Student: The target is the mRNA-degrading endonuclease toxin of a Thermomonosporaceae MazEF module, or possibly one domain of it: MRRGEIWRIKGPLRREHIVLVVGSDALAKMYPTVQVVPIFDPGTARDTLVTVTLPDKPRAGVALVPGVHPVRREDAPLERLGQVDADVMDRVDIALRAVFDL

The starting nanobody is: QVQLQESGGGLVQPGGSLTLSCAASGYDDNLIAIGWFRQAPGKENEGVAAILIGSGRTTYADSVKGRFTISRDNAKDTVYLRMNSLKPEDTAIYYCASLHVDYEENKLYHYWGQGTQVTVSS

This is the structural model for those sequences.
């Protein structure tokens, strides 16, 4: 699981989730967990100061940035769905700074 | 159902102040954030300020930092936007919105108020 990738992962209670990897690749190699942001289907949500709408490819959805959390690299991943472009990750970084008041 | 009602808009001179209110009802446990958005004539809708329900952290668009303050009265389920040092560029319809997660359908929703007009003019 590398920064900018979208993965289907195993979550609690055998539920499967879609996540965007936001953690540093260097730190992910050194520690058992990597930081991810959950991706939801859009519903009626739009871009906000704390969400990021993803392009249709590789996987459409809305990244809920306040939901950032660690996942275990060895146990959680089920399927790599693709990678988002750098401009998407720039928008995610802006939202992360807002969530952490940086 | 979540219902949101904005109030407090009006006409104000440059440099003036207004406070908008968003009265909310029907909130559920899936509420993530409440925020303010604005749409000026001929422009796209933009986020202005948001408050995260769990942490209480606030965030602002760069164009309003230092001038606007979002706050929430936990007892009254009311969110406020205090707007100081208003400029003509702040003229817009201001919308209150809440952001929710539907875990069963794996979706995010906004619920929107009707909007309130703020006009900053000499």
């Amino acid at each position: 699981m590398r920064r900018g990738e979208i993965w289907r992962i195993k979550g609690p209670l055998r539920r499967e989730h879609i996540v965007l990897v936001v953690g540093s690749d260097a730190l992910a190699k050194m520690y058992p967990t990597v930081q991810v942001v959950p991706i939801f289907d859009p519903g009626t949500a739009r871009d906000t100061l704390v969400t990021v709408t993803l392009p249709d490819k590789p996987r459409a959805g809305v990244a809920l940035v306040p939901g950032v959390h660690p996942v275990r690299r060895e146990d959680a991943p089920l399927e790599r769905l693709g990678q988002v472009d750098a401009d998407v990750m720039d928008r995610v970084d802006i939202a992360l700074r807002a969530v952490f008041d940086l | 159902q979540v219902q949101l009602q904005e109030s407090g808009g009006g006409l104000v001179q440059p440099g003036g102040s207004l406070t908008l209110s968003c009265a909310a009802s029907g909130y559920d446990d899936n509420l993530i954030a409440i925020g303010w958005f604005r749409q000026a004539p001929g422009k796209e809708n933009e986020g202005v300020a948001a408050i995260l329900i769990g942490s209480g952290r606030t965030t602002y668009a760069d164009s309003v930092k230092g001038r606007f303050t979002i706050s929430r009265d936990n007892a009254k389920d009311t969110v406020y936007l205090r707007m100081n040092s208003l400029k003509p560029e702040d003229t817009a319809i201001y919308y209150c919105a809440s952001l929710h997660v539907d875990y069963e359908e794996n979706k995010l929703y906004h619920y929107w108020g009707q909007g309130t007009q703020v006009t900053v003019s000499s």

Where do they meet?

Tutor: All structures and binding outcomes here are computed, not measured. Numbering runs sequentially along each chain, without an antibody scheme. The binder's CDR3 lies across target strand residues Phe40, Val62 and Leu64 and follows the target's backbone from Asp41 to Arg46. CDR2 meets target loop residues Leu49, Val50 and Pro66 and the helix bearing Ala98 and Phe100. The starting design is our reference until a candidate outranks it.

Student: What do L52M and N106M do together?

Tutor: The candidate ranks worse. Binder Met52 touches target Val50 and Pro66, as leucine does. Binder Met106 keeps asparagine's contacts with target Phe40 and Asp41 and adds His17. These contacts do not explain the decline.

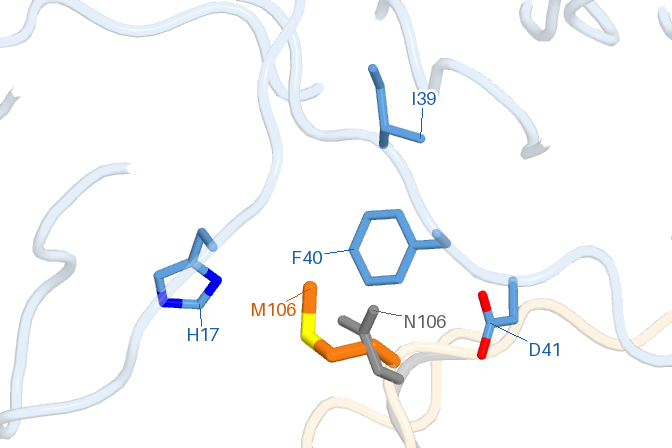
N106M is shown with the old side chain gray, the new one orange, and target His17, Ile39, Phe40 and Asp41 blue. Each close-up shows one of several predicted models, with close polar atoms joined by dashes; a bond that most other predictions lack is treated as absent in the text.

Student: And V101W with Y103D?

Tutor: The predicted effect is negative. Both original residues rest against target Phe40, and binder Tyr103 hydrogen-bonds through its backbone to target Arg15. The candidate cannot be placed reliably, so crowding by tryptophan or an unwelcome charge beside Phe40 is only an inference.

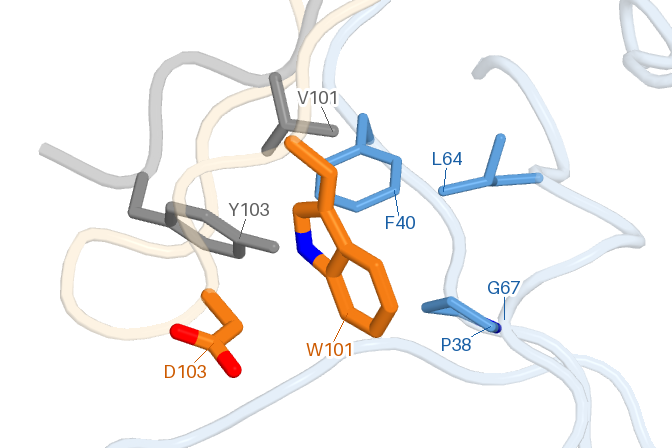
V101W and Y103D appear with target Pro38, Phe40, Leu64 and Gly67.

Student: What about R57T, in CDR2?

Tutor: It ranks about the same, so the reference stays. Arginine lies against target Phe100, whereas the shorter threonine only grazes Ala98, Val99 and Asp101. That arginine contact seems dispensable.

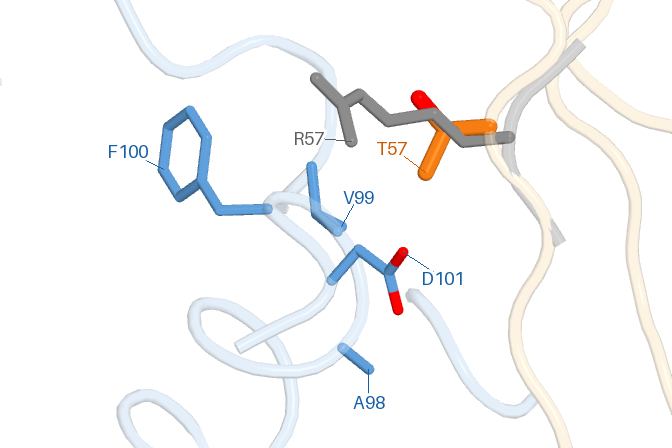
R57T is shown beside target Ala98, Val99, Phe100 and Asp101.

Student: How does A33F with N106G fare?

Tutor: It is predicted to impair binding. Binder Ala33, in CDR1, has no steady target contact, while Asn106 touches target Phe40 and pairs with the Asp41 backbone. Phenylalanine might crowd the nanobody's own loops, or glycine loosen CDR3, but the new arrangement is uncertain.

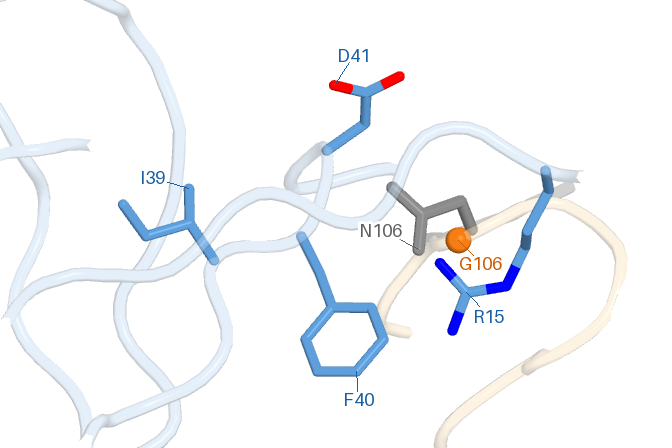
N106G appears with target Arg15, Ile39, Phe40 and Asp41.

Student: What happens with K107N?

Tutor: The predicted effect is neutral, and the reference stands. This CDR3 lysine touches target Asp41 and Gly43. Asparagine retains only Asp41, suggesting that neither the Gly43 contact nor the positive charge is essential.

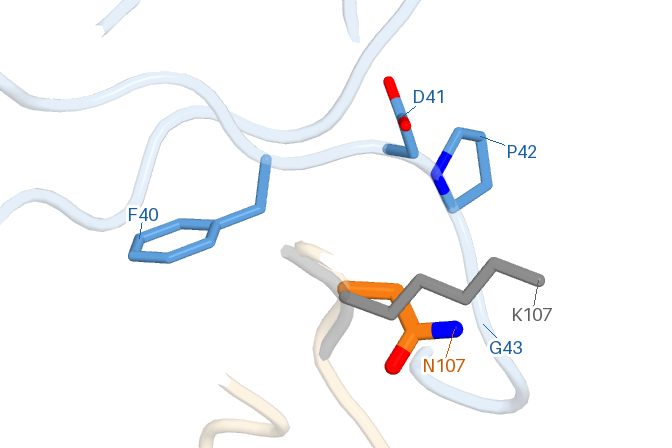
K107N is shown along target Phe40 to Gly43.

Student: And T58L plus L108M?

Tutor: That pair ranks worse. Binder position 58 merely brushes target Ala98 either way. Binder Met108 keeps leucine's contacts with target Phe40, Val62 and Leu64 and adds Thr51, but loses backbone hydrogen bonds to Asp41, Thr44 and Ala45. Binder Lys107 also loses its contacts. This loosening may outweigh a new salt bridge from binder Glu104 to target Arg15.

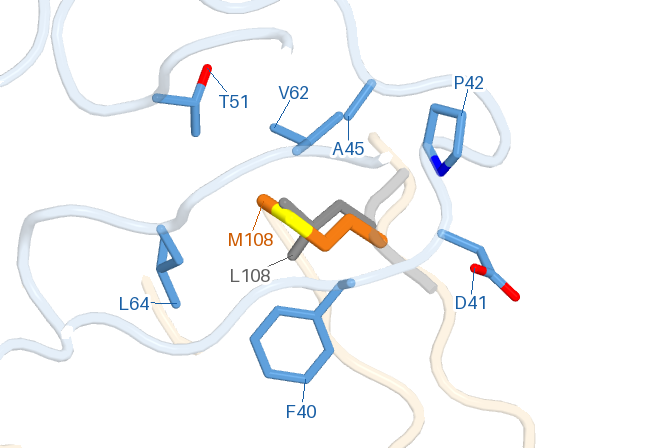
L108M appears among target residues including Phe40, Thr51, Val62 and Leu64.

Student: What comes of R57S with L99A?

Tutor: The predicted effect is strongly negative. In the reference, binder Arg57 meets target Phe100, and CDR3's Leu99 lightly touches target Ala45, Val50, Thr51 and Leu64. No dependable structure emerges for the candidate. Alanine may leave a cavity, though the pair does not isolate that.

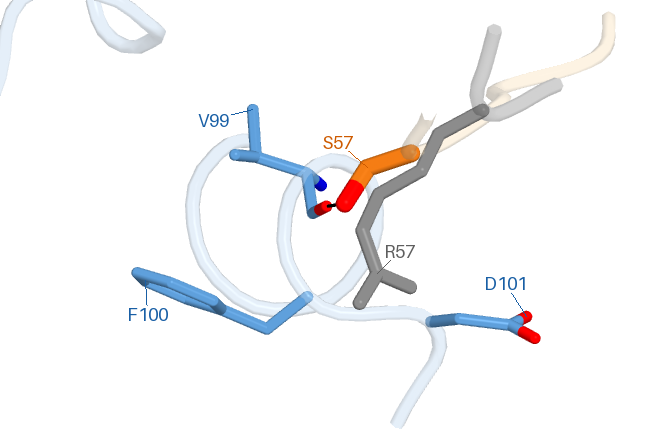
R57S is shown with target Val99, Phe100 and Asp101.

Student: How about L99V with Y109N?

Tutor: It ranks worse. Valine shortens binder Leu99, and asparagine removes the ring of binder Tyr109, which leans on target Thr44. Either could cost CDR3 some support, but the new contacts are too uncertain to tell.

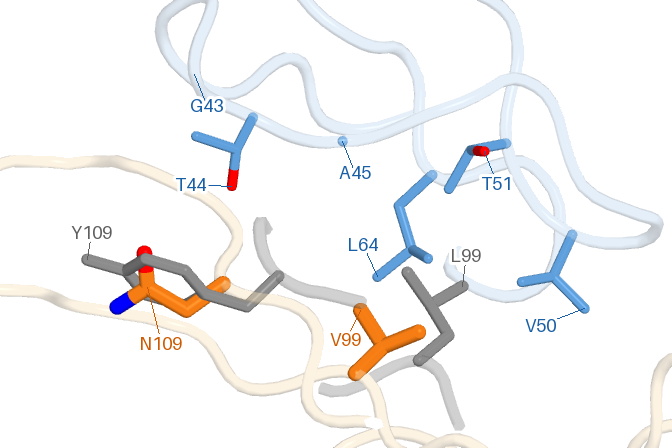
Y109N and L99V appear with target residues including Thr44, Ala45, Val50 and Leu64.

Student: And L52R with L99F?

Tutor: They are predicted to impair binding greatly. Arginine puts a charge where binder Leu52 meets nonpolar target Val50 and Pro66, and phenylalanine may overfill the space binder Leu99 occupies. Without a trustworthy placement, both explanations remain conjecture.

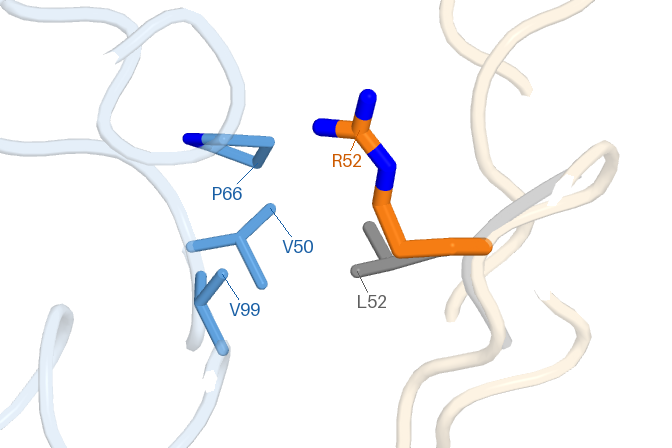
L52R, laid onto the earlier design's pose, appears with target Val50, Pro66 and Val99.

Student: What does H110Q do?

Tutor: It ranks better and becomes the reference. Near the end of CDR3, glutamine keeps histidine's contact with target Ala45 and its hydrogen bond to the Arg46 backbone, while giving up Arg46 packing and a bond to Thr44. Binder Lys107 loses target Gly43, and binder Leu108 loses its backbone bond to target Ala45. A flexible amide may suit this loop better than a ring, but the contacts alone do not explain the gain.

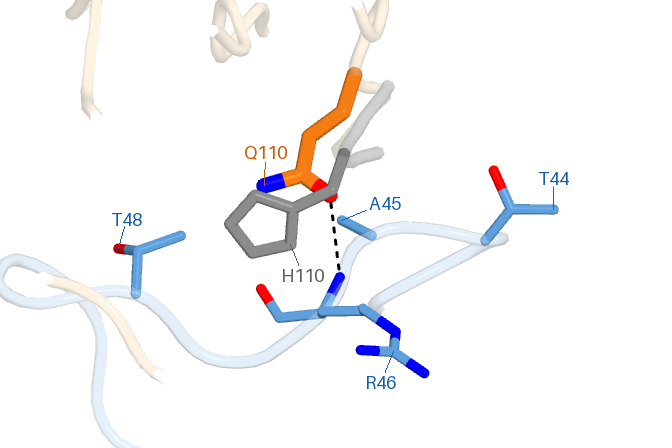
H110Q is shown beside target Thr44, Ala45, Arg46 and Thr48.

Student: From there, what about R57S with N106D?

Tutor: The ranking hardly moves, so neither is kept. Binder Ser57 trades arginine's contacts with target Phe100 for a hydrogen bond to the Val99 backbone. Binder Asp106 meets target Phe40 and Asp41 as asparagine does. Serine's apparent tolerance here points toward L99A as the trouble in its earlier pairing.

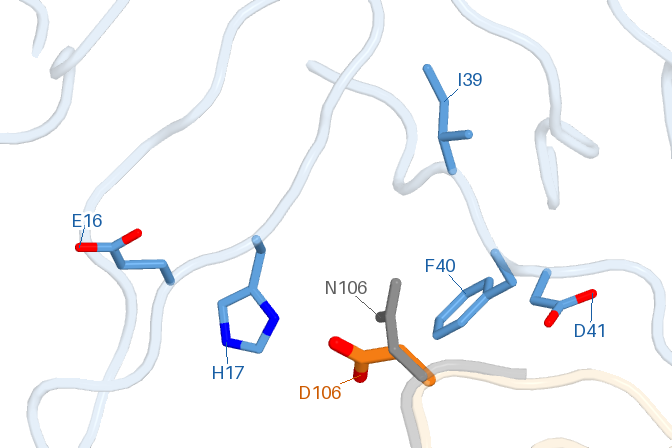
N106D appears with target Glu16, His17, Ile39, Phe40 and Asp41.

Student: And K107E?

Tutor: Its predicted effect is negative. The binder residue's contact shifts from target Asp41 to Gly43. Since neutral asparagine is tolerated, repulsion between glutamate and Asp41 is a likelier cause than the loss of lysine.

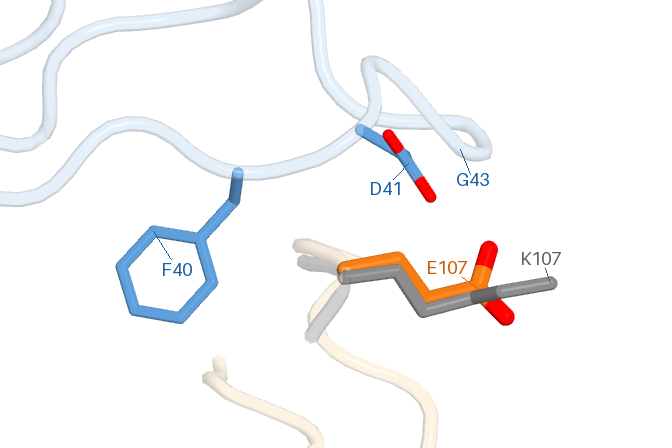
K107E is shown near target Phe40, Asp41 and Gly43.

Student: How does E104W compare?

Tutor: It ranks about level and is not carried forward. Binder Glu104 has no steady partner, whereas tryptophan lies against target Arg15. Meanwhile, binder Arg57 loses its hydrogen bond to the target's Phe100 backbone, perhaps offsetting any gain.

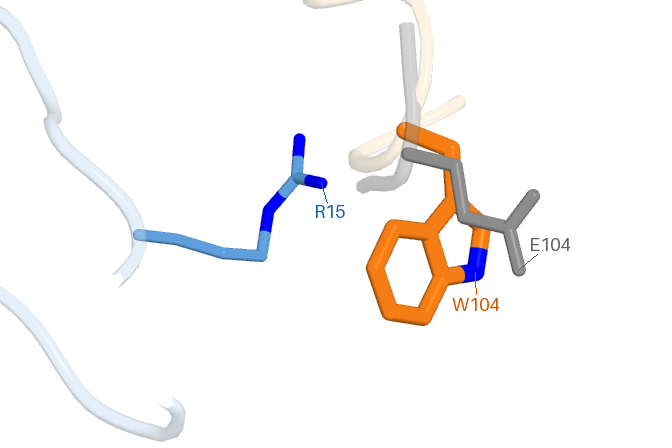
E104W appears beside target Arg15.

Student: What about L99W with L108R?

Tutor: This candidate ranks far worse. Binder Leu108 sits on hydrophobic target Phe40 and Val62, where a charge would probably be costly to bury. Tryptophan may also be too large for binder Leu99's place near target Val50 and Leu64. The candidate's geometry is unresolved, so neither can be singled out.

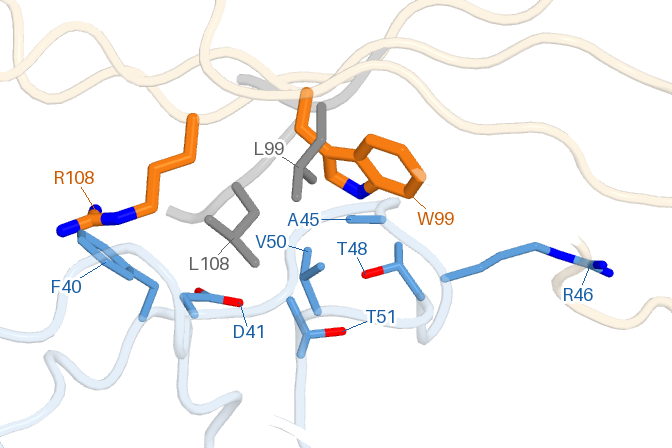
L108R and L99W, laid onto the earlier design's pose, appear with target residues including Phe40, Ala45 and Val50.

Student: And T59Y, back in CDR2?

Tutor: It is predicted to impair binding. Threonine touches target Leu49 and Ala98; tyrosine keeps Ala98 but exchanges Leu49 for Val50 and Val99. Binder Arg57 loses its hydrogen bond to target Phe100, and binder Lys107 and Trp112 lose target Asp41 and Arg46, respectively. The larger ring may nudge the whole nanobody aside.

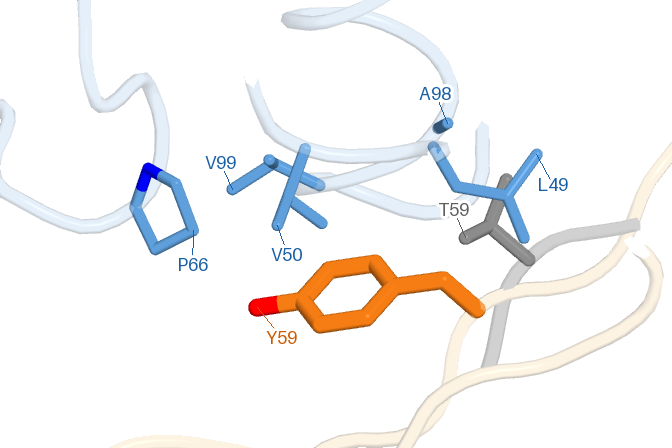
T59Y is shown with target Leu49, Val50, Pro66, Ala98 and Val99.

Student: What do E104D and N106W give?

Tutor: The predicted effect is positive, and both enter the reference. Binder Asp104 makes a backbone hydrogen bond to target Arg15, which glutamate lacks. Binder Trp106 extends from target Phe40 onto His17 and Pro38, and bonds to the Ile39 backbone in place of Asp41. Binder Val101 and Leu108 gain target Leu64 and Ala45, respectively, although binder Arg57 and Lys107 lose interactions. The indole's broad face and NH donor plausibly suit this patch, but the credit belongs to the pair.

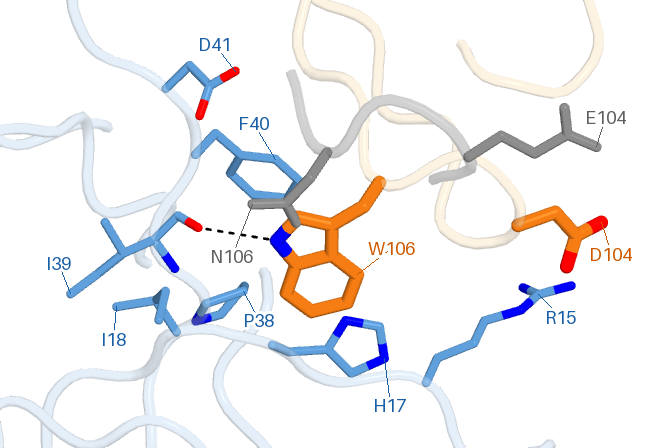
N106W and E104D appear with target residues including Arg15, His17, Pro38, Ile39 and Phe40.

Student: What if Q110H restores the histidine?

Tutor: That ranks worse, so glutamine stays. Both residues touch target Ala45, and histidine adds a hydrogen bond to the Arg46 backbone that glutamine lacks in this reference. The preference for glutamine thus holds in both backgrounds, though the contacts do not account for it.

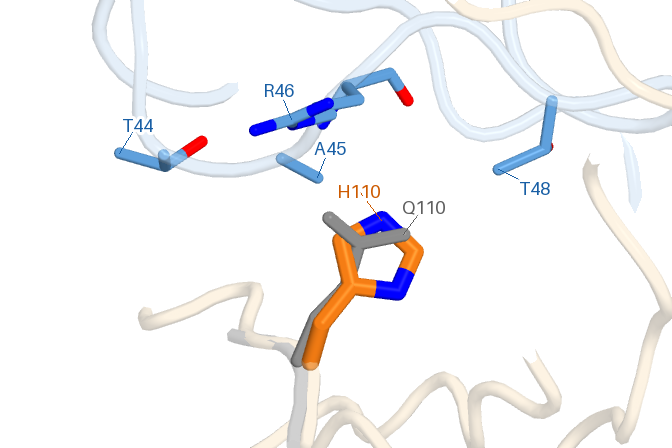
Q110H is shown with target Thr44, Ala45, Arg46 and Thr48.

Student: Which design is best overall?

Tutor: The one carrying E104D, N106W and H110Q. It ranks far better than the start, and its interface is predicted with confidence: QVQLQESGGGLVQPGGSLTLSCAASGYDDNLIAIGWFRQAPGKENEGVAAILIGSGRTTYADSVKGRFTISRDNAKDTVYLRMNSLKPEDTAIYYCASLHVDYDEWKLYQYWGQGTQVTVSS

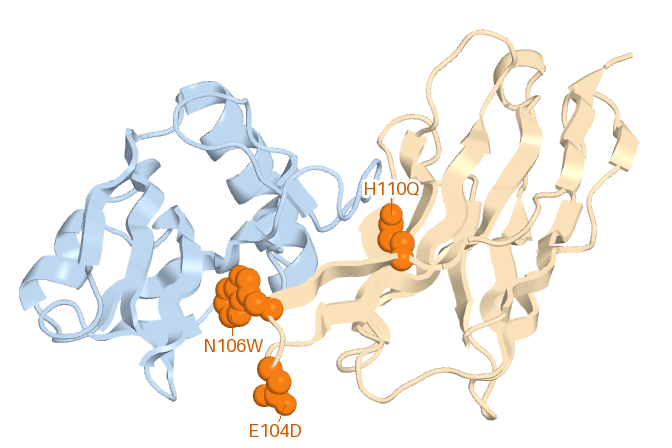
The final complex shows the target in pale blue and the binder in pale orange, with E104D, N106W and H110Q as orange spheres.

Student: So what does this target want from a binder?

Tutor: The predictions favor hydrophobic cover for target Phe40 and its neighbors, supplied by binder Val101, Trp106 and Leu108. They favor that tryptophan together with binder Asp104, whose backbone reaches target Arg15, and glutamine over histidine at binder position 110. In CDR2, they favor keeping nonpolar Leu52 against target Pro66 and Val99, and compact Thr59 against target Leu49 and Ala98. Binder Arg57 ends up in a salt bridge with target Asp101, although small polar residues appear tolerated there in earlier references.

On the binder, they disfavor a negative charge at 107 and a bulky ring at 59. Leu52, Leu99 and Leu108 look best left alone: every candidate changing one ranks worse, though always alongside another substitution. Extra contacts alone do not ensure better predicted binding.